User: A tyrosine sits on a strand of this target, an S24/S26 family peptidase from Aureispira, possibly just one domain of it. How does a 79-residue minibinder meet that site?

Target: MNNLAFYIQGNSMAPTISNGDMVICRELEPFESIEENELYAIITTSGIVMVKRIQKVRRNGNSQIIQLKLADDNQPEKSAFKIPTCNIRTLLKVEEKLTATA

Starting binder: MSDFSEKLFDSNGNQLEKIKAKNIDGKDYWIFYDPKTKRFLVLIRDKGKYKLESVTKKELSKIKNPEARKIVEEYVKKL

The predicted pose of the binder on its target:
Amino acid sequence: MNNLAFYIQGNSMAPTISNGDMVICRELEPFESIEENELYAIITTSGIVMVKRIQKVRRNGNSQIIQLKLADDNQPEKSAFKIPTCNIRTLLKVEEKLTATA
Amino acid sequence: MSDFSEKLFDSNGNQLEKIKAKNIDGKDYWIFYDPKTKRFLVLIRDKGKYKLESVTKKELSKIKNPEARKIVEEYVKKL
């Protein structure tokens, strides 16, 4: 299990996470549950990195997670979109936010 | 107790340049450089708690942690 850090550029997750913040994230274990309304870093199969709030977890009839509804904290209703889990390479839970000190 | 990976990415997926990773007296130090902002990012873990400092090349004296300041200053002098 590895922690990754992401240096945040932009304000999509404002006011929760601001431009110039760093987030320390923990890669989920394969059987670990996803917590709705929590912050996650997502690395897509195409290599796109994003930090979002998972608003909703959708499961199939076998309780497998097949889709996530993701949103920006600065515009949680307008920004919301769905991503199939087959397009996610890595999912990491945001464990800590760091704001640089002077 | 899990260790921090030595990898840091910006929010666009670009891996930042790692300058140095050290453990000194039980504290972990990671120094990265972000070419987009031209800032040195100093991440320090002490007893499970993280602190982040961010400075430009002209602001090295503002690094509060003296061990981290020494590391960045030595790196800049080699340029």
């Amino acid at each position: 299990m590895n922690n990754l850090a992401f240096y945040i550029q932009g304000n999509s997750m404002a006011p929760t996470i601001s431009n110039g913040d760093m987030v320390i994230c923990r890669e989920l274990e394969p059987f670990e549950s996803i917590e709705e309304n929590e912050l996650y870093a997502i690395i897509t199969t195409s290599g796109i990195v994003m930090v979002k709030r998972i608003q909703k977890v959708r499961r199939n009839g076998n309780s497998q997670i097949i889709q996530l509804k993701l949103a920006d904290d600065n515009q949680p209703e307008k920004s919301a979109f769905k991503i199939p889990t087959c397009n996610i390479r890595t999912l990491l839970k945001v464990e800590e936010k760091l704001t640089a000190t002077a | 107790m899990s260790d921090f990976s030595e990898k840091l990415f910006d929010s666009n997926g670009n891996q930042l340049e790692k300058i140095k990773a050290k453990n000194i007296d039980g504290k972990d130090y990671w120094i990265f450089y972000d070419p987009k902002t031209k800032r040195f990012l100093v991440l320090i873990r002490d007893k499970g708690k993280y602190k982040l400092e961010s400075v430009t090349k002209k602001e090295l004296s503002k690094i509060k942690n003296p061990e981290a300041r020494k590391i960045v200053e030595e790196y800049v002098k080699k340029l």

Model: The target's Tyr7 touches binder Leu16, Asp34 and Leu41, while a binder loop forms backbone hydrogen bonds along its strand. Binder strands also cover target Met22, Ile24 and Leu98. Every structure and binding effect here is computed, not measured. Each design changes the binder and is compared with the best so far, the reference.

User: What does Ser11Lys do?

Model: It is expected to hurt. In the loop, Ser11 hydrogen-bonds to the backbone of target Tyr7 and Gln9. With lysine, no reliable complex is predicted, perhaps because a long side chain fits poorly so near the target's backbone.

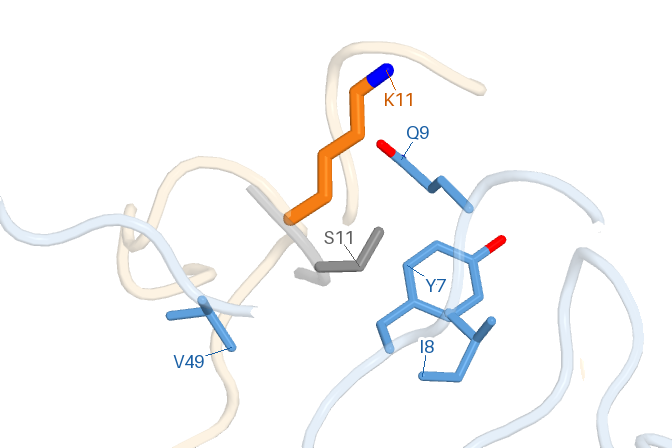
Ser11Lys near target Tyr7, Ile8, Gln9 and Val49, with the old side chain gray, the new one orange and target residues blue. Only one of the repeated predictions is pictured each time, with dashes for its possible hydrogen bonds; only those that persist from model to model count as bonds in the text.

User: And Leu8Asp, Gly13Pro and Tyr50Leu together?

Model: Predicted affinity falls, and the binder's placement becomes uncertain. Loop residue Leu8 lay against target Ala5, Phe6 and Met22, Gly13 grazed Val49, and strand residue Tyr50 covered Ile24, Glu96 and Leu98. A charge in Leu8's greasy surroundings could be costly, but the changes cannot be separated.

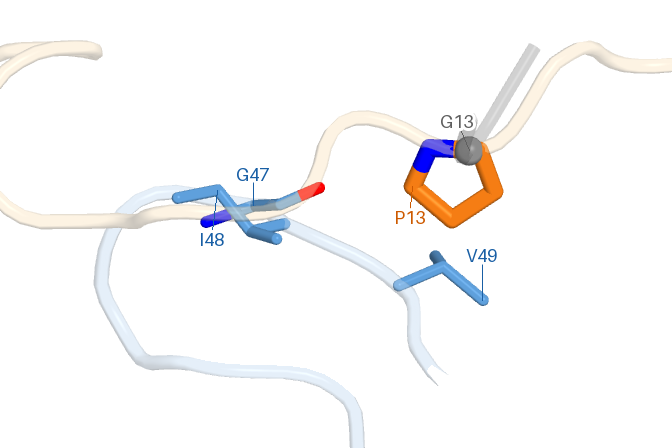
Gly13Pro, laid onto the earlier design's pose, near target Gly47, Ile48 and Val49.

User: What about Asp10Asn?

Model: This ranks better and becomes the reference. Either residue only brushes target Tyr7, Gln9 and Val49 from the loop. Removing the charge may matter, and binder Leu52 gains a backbone hydrogen bond to target Thr101, but the local contacts offer no clear explanation.

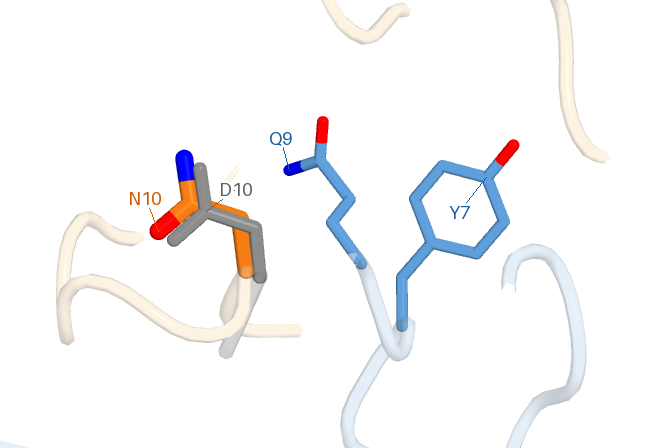
Asp10Asn beside target Tyr7 and Gln9.

User: How does Tyr50Arg fare?

Model: It is predicted to be tolerated, with no gain, so the reference stays. Arginine keeps tyrosine's contacts with target Ile24 and Leu98 and adds a salt bridge to Glu96. Its long hydrocarbon stem plausibly substitutes for the ring.

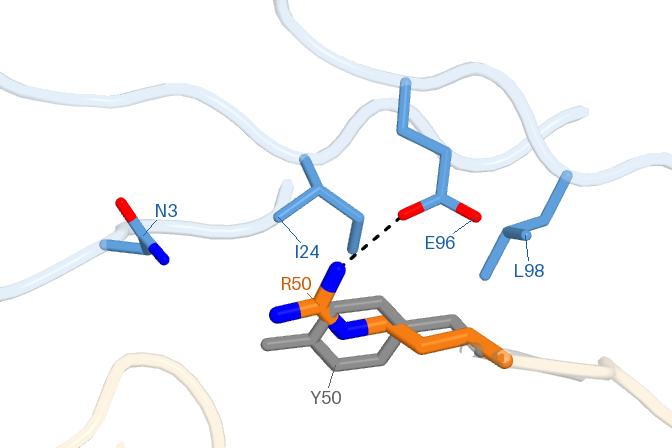
Tyr50Arg with target Asn3, Ile24, Glu96 and Leu98.

User: What happens with Lys64Pro?

Model: The design ranks worse. Neither residue touches the target consistently from this loop, so contacts do not explain it. Proline may restrict the binder's backbone unfavorably.

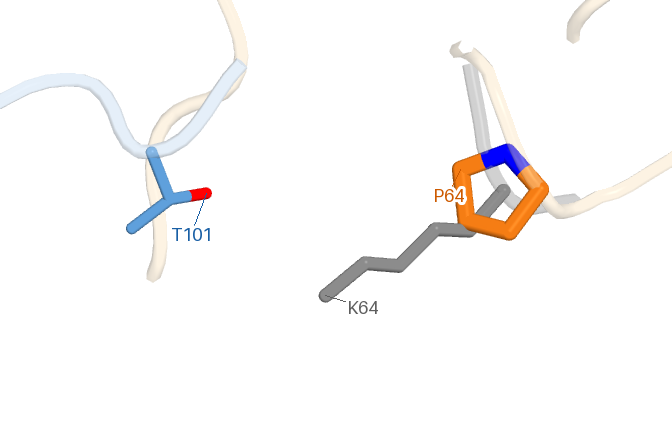
Lys64Pro and target Thr101.

User: And Leu41Val?

Model: Predicted affinity falls sharply. Leu41 reaches from a binder strand to target Tyr7 and Met22, whereas the valine design has no dependable placement. The shorter side chain probably cannot fill that space.

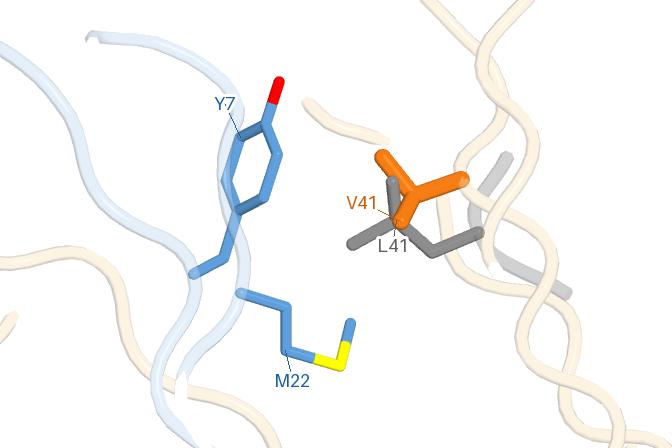
Leu41Val facing target Tyr7 and Met22.

User: What does Leu8Phe do?

Model: Predicted affinity holds about level, and the reference stays. Leucine contacted target Ala5, Phe6 and Met22, but phenylalanine only skims Ala5. Binder Phe4 gains contact with target Ile24, which may compensate.

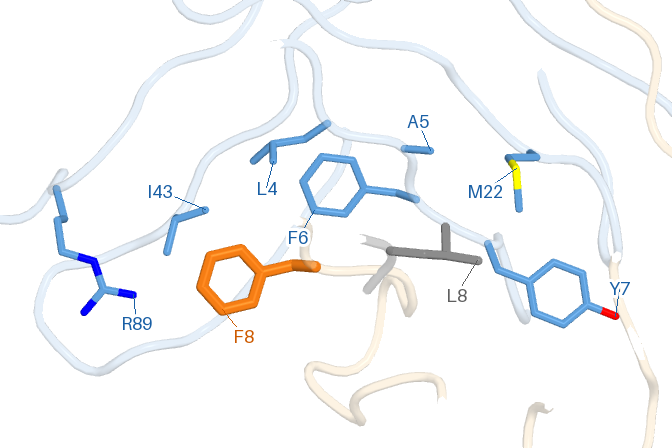
Leu8Phe among target Leu4, Ala5, Phe6, Tyr7, Met22, Ile43 and Arg89.

User: How about Lys36Gln, Leu43Ile and Gly48His?

Model: The combination is predicted to be very damaging, leaving no trustworthy complex. Strand residue Leu43 rested on target Met22, while loop residues Lys36 and Gly48 just grazed Gln9 and Glu96, respectively. This design alone cannot identify the cause.

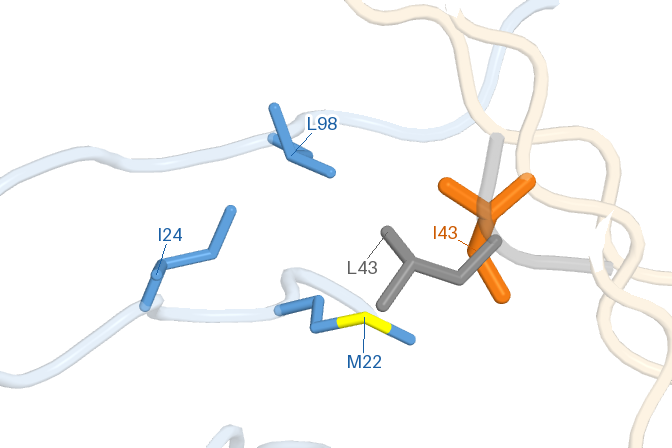
Leu43Ile near target Met22, Ile24 and Leu98.

User: What about Leu16Phe?

Model: It is expected to hurt. This loop position still touches target Tyr7, and binder Phe4 gains Ile24, but binder Asp34 loses its contact with Tyr7. The larger ring may crowd the group around that tyrosine.

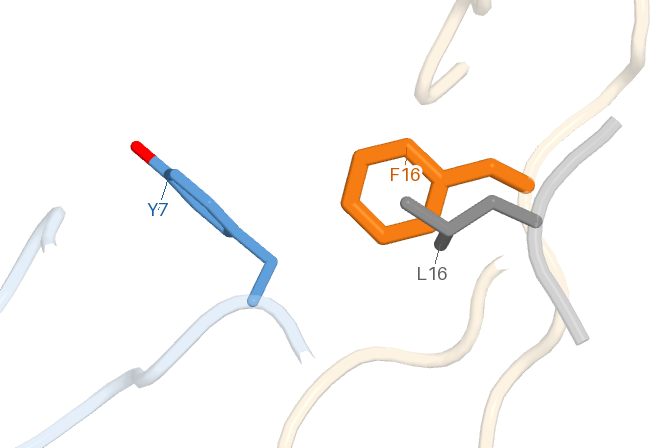
Leu16Phe against target Tyr7.

User: And Lys7Tyr, Ser11Ala and Tyr50Ala?

Model: They rank far worse, with the binding mode unresolved. Loop residue Lys7 lightly touched target Leu4 and Ala5, Ser11 paired with Tyr7's backbone, and Tyr50 covered Ile24 and Leu98. The alanines remove a hydroxyl and a broad ring; either loss, or the new tyrosine, could contribute.

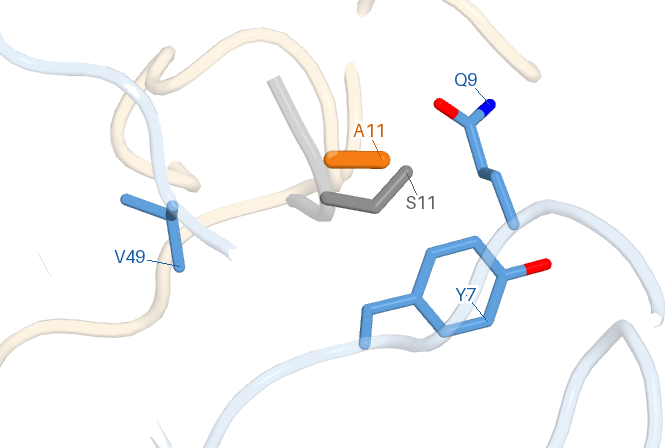
Ser11Ala near target Tyr7, Gln9 and Val49.

User: What follows from Leu16Ile, Gly48Asn and Tyr50Phe?

Model: Predicted affinity falls. Ile16 still meets target Tyr7, Asn48 remains marginal to Glu96, and Phe50 covers Ile24, Glu96 and Leu98. Binder Leu8 gains Tyr7, while Leu52 loses a backbone hydrogen bond to target Thr101. That loss may matter, but it cannot be traced to one change.

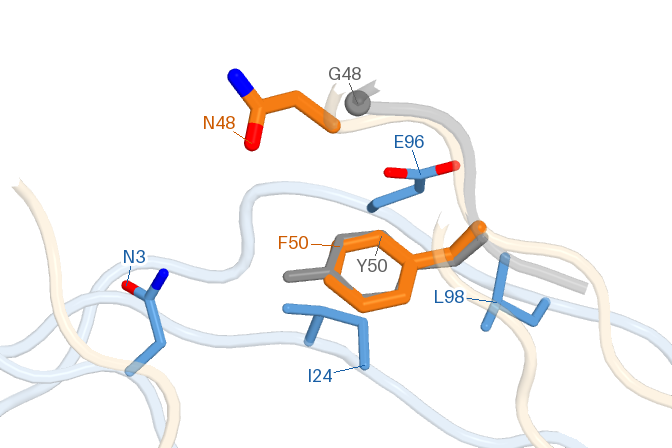
Tyr50Phe and Gly48Asn with target Asn3, Ile24, Glu96 and Leu98.

User: What does Leu43Ile do alone?

Model: It is predicted to be neutral and is not kept. Isoleucine, equally large and hydrophobic, preserves the contact with target Met22, and binder Leu8 picks up Tyr7. The earlier drop therefore probably involved Lys36Gln, Gly48His or the combination.

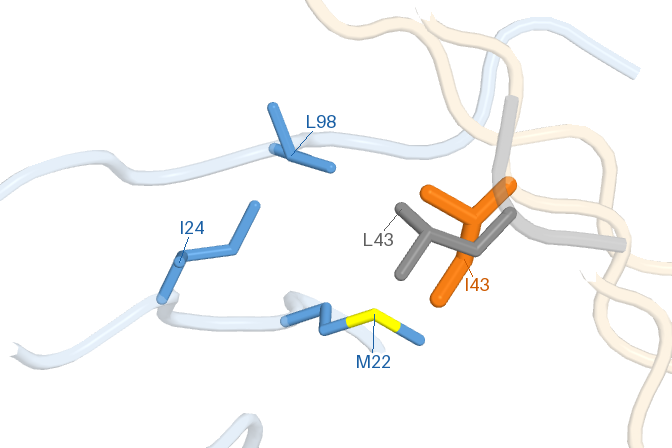
Leu43Ile beside target Met22, Ile24 and Leu98.

User: How does Leu52Phe fare?

Model: Predicted affinity rises greatly, making this the reference. On its strand, Phe52 keeps leucine's contacts with target Met22, Leu98 and Ala100 and the backbone bonds to Thr101, while also reaching Tyr7, Asp21 and Thr99. The ring seems to fill space that leucine left open. Binder Leu8, Glu53 and Lys64 also gain contacts, with target Tyr7, Ala102 and Thr101, respectively.

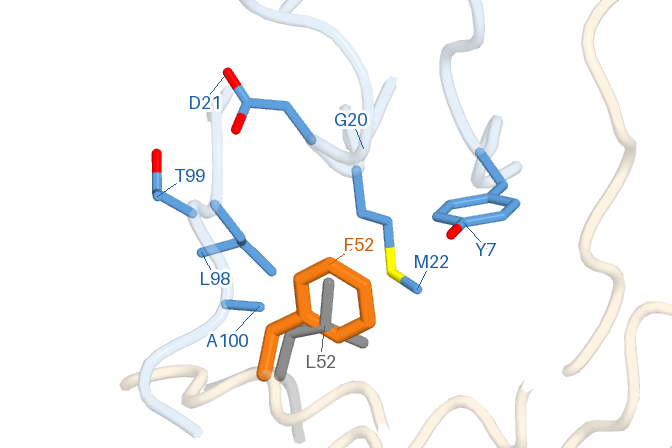
Leu52Phe among target Tyr7, Gly20, Asp21, Met22, Leu98, Thr99 and Ala100.

User: And Ser5Ile, Gly13Ile and Leu41Met?

Model: These are expected to hurt badly. In the loop, Ile5 touches target Ala5 but loses serine's hydrogen bonds to Asn3, as binder Asp3 loses its own. Ile13 settles against target Gly47 and Val49, while Met41 lets go of Tyr7. The added hydrophobic contacts apparently cannot offset those losses, though no single change is isolated.

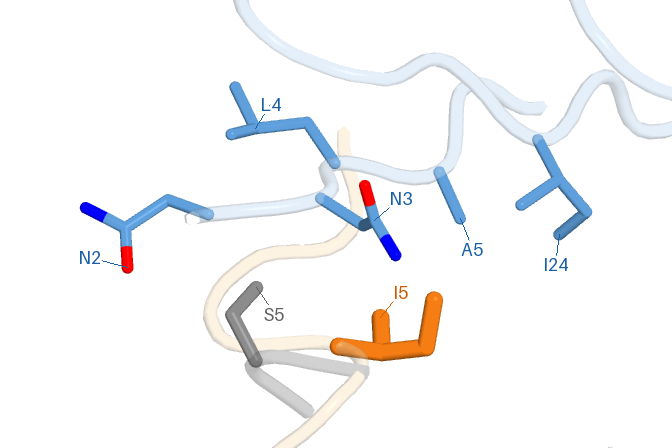
Ser5Ile near target Asn2, Asn3, Leu4, Ala5 and Ile24.

User: What about Asp3Glu, Leu8Met and Tyr50Ala?

Model: The design ranks worse. Glu3 loses the loop's backbone bond from that position to target Asn3, Met8 keeps only Ala5 and Met22, and Ala50 keeps only Leu98. Binder Arg45 gains a salt bridge to target Glu96, but thinner packing overall may outweigh it.

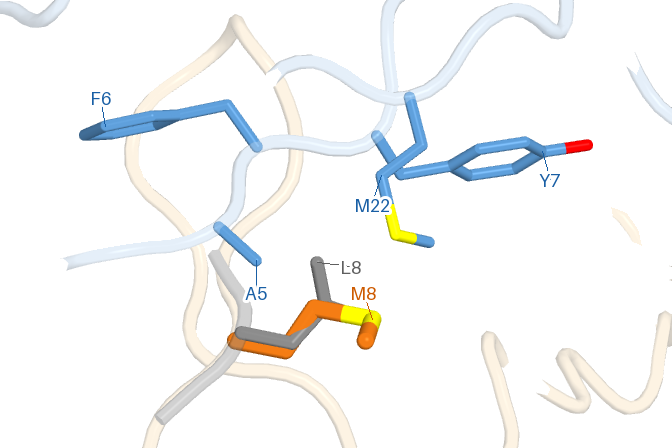
Leu8Met with target Ala5, Phe6, Tyr7 and Met22.

User: What does Leu8Lys do?

Model: It is predicted to be damaging. Of leucine's target partners Ala5, Phe6, Tyr7 and Met22, lysine retains only Ala5. Binder Asp3, Ser5 and Lys7 also lose hydrogen bonds to the target's backbone, suggesting that a charge here unsettles the loop.

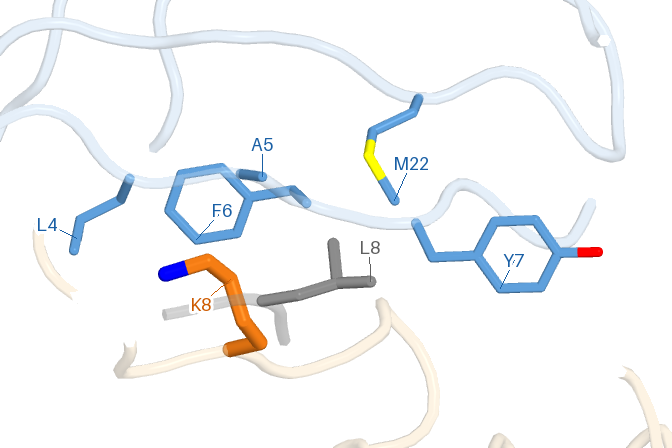
Leu8Lys near target Leu4, Ala5, Phe6, Tyr7 and Met22.

User: And Leu8His?

Model: Predicted affinity falls. Histidine likewise keeps only target Ala5, and binder Ser5 and Lys7 lose hydrogen bonds, though Phe4 gains contacts. Phenylalanine was tolerated in an earlier reference despite little contact, so polarity may matter more than ring size.

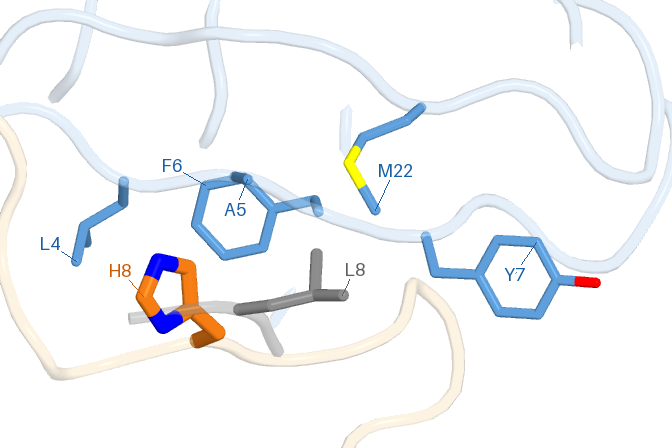
Leu8His near target Leu4, Ala5, Phe6, Tyr7 and Met22.

User: How about Asn10Asp, Lys20Glu and Ala21Val?

Model: Together they are predicted to be advantageous and become the reference. The restored Asp10 rests against target Tyr7 and Gln9, while strand residues 20 and 21 still have no lasting target contact. Binder Asp3 gains hydrogen bonds to target Asn3, though Ser5 and Lys7 lose some backbone bonding. Since asparagine ranked better earlier, aspartate cannot simply take the credit; the strand changes may act through the binder's fold.

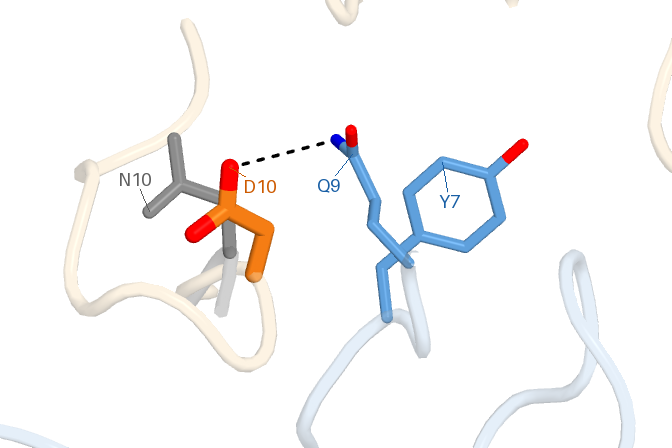
Asn10Asp beside target Tyr7 and Gln9.

User: Which design is best overall?

Model: That last one, which carries Leu52Phe, Lys20Glu and Ala21Val, with position 10 back to aspartate. It ranks far better than the start, and its interface is predicted with confidence.

Final binder: MSDFSEKLFDSNGNQLEKIEVKNIDGKDYWIFYDPKTKRFLVLIRDKGKYKFESVTKKELSKIKNPEARKIVEEYVKKL

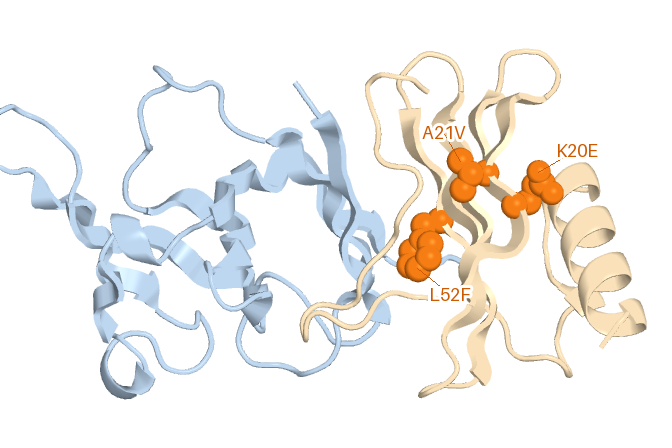
The final complex, with the target pale blue, the binder pale orange and side chains that differ from the start as orange spheres.

User: So what does this target want from a binder?

Model: The predictions favor hydrophobic packing around target Tyr7 and Met22, supported by backbone hydrogen bonds. On the binder, that means phenylalanine at 52, spanning Tyr7, Met22 and Leu98, and leucine at 16 and 41 against Tyr7. Position 8 suits a nonpolar side chain, 43 accepts leucine or isoleucine, and 50 takes tyrosine or arginine over target Ile24, Glu96 and Leu98. Binder Asp3, Ser5, Phe9 and Ser11 pair with the target's strand from Asn3 to Tyr7, so they appear worth preserving.

The predictions argue against shortening Leu41, enlarging Leu16, placing lysine or histidine at 8, and introducing lysine at 11 or proline at 64. Alanine at 50 is also suspect, though it appears only alongside other changes.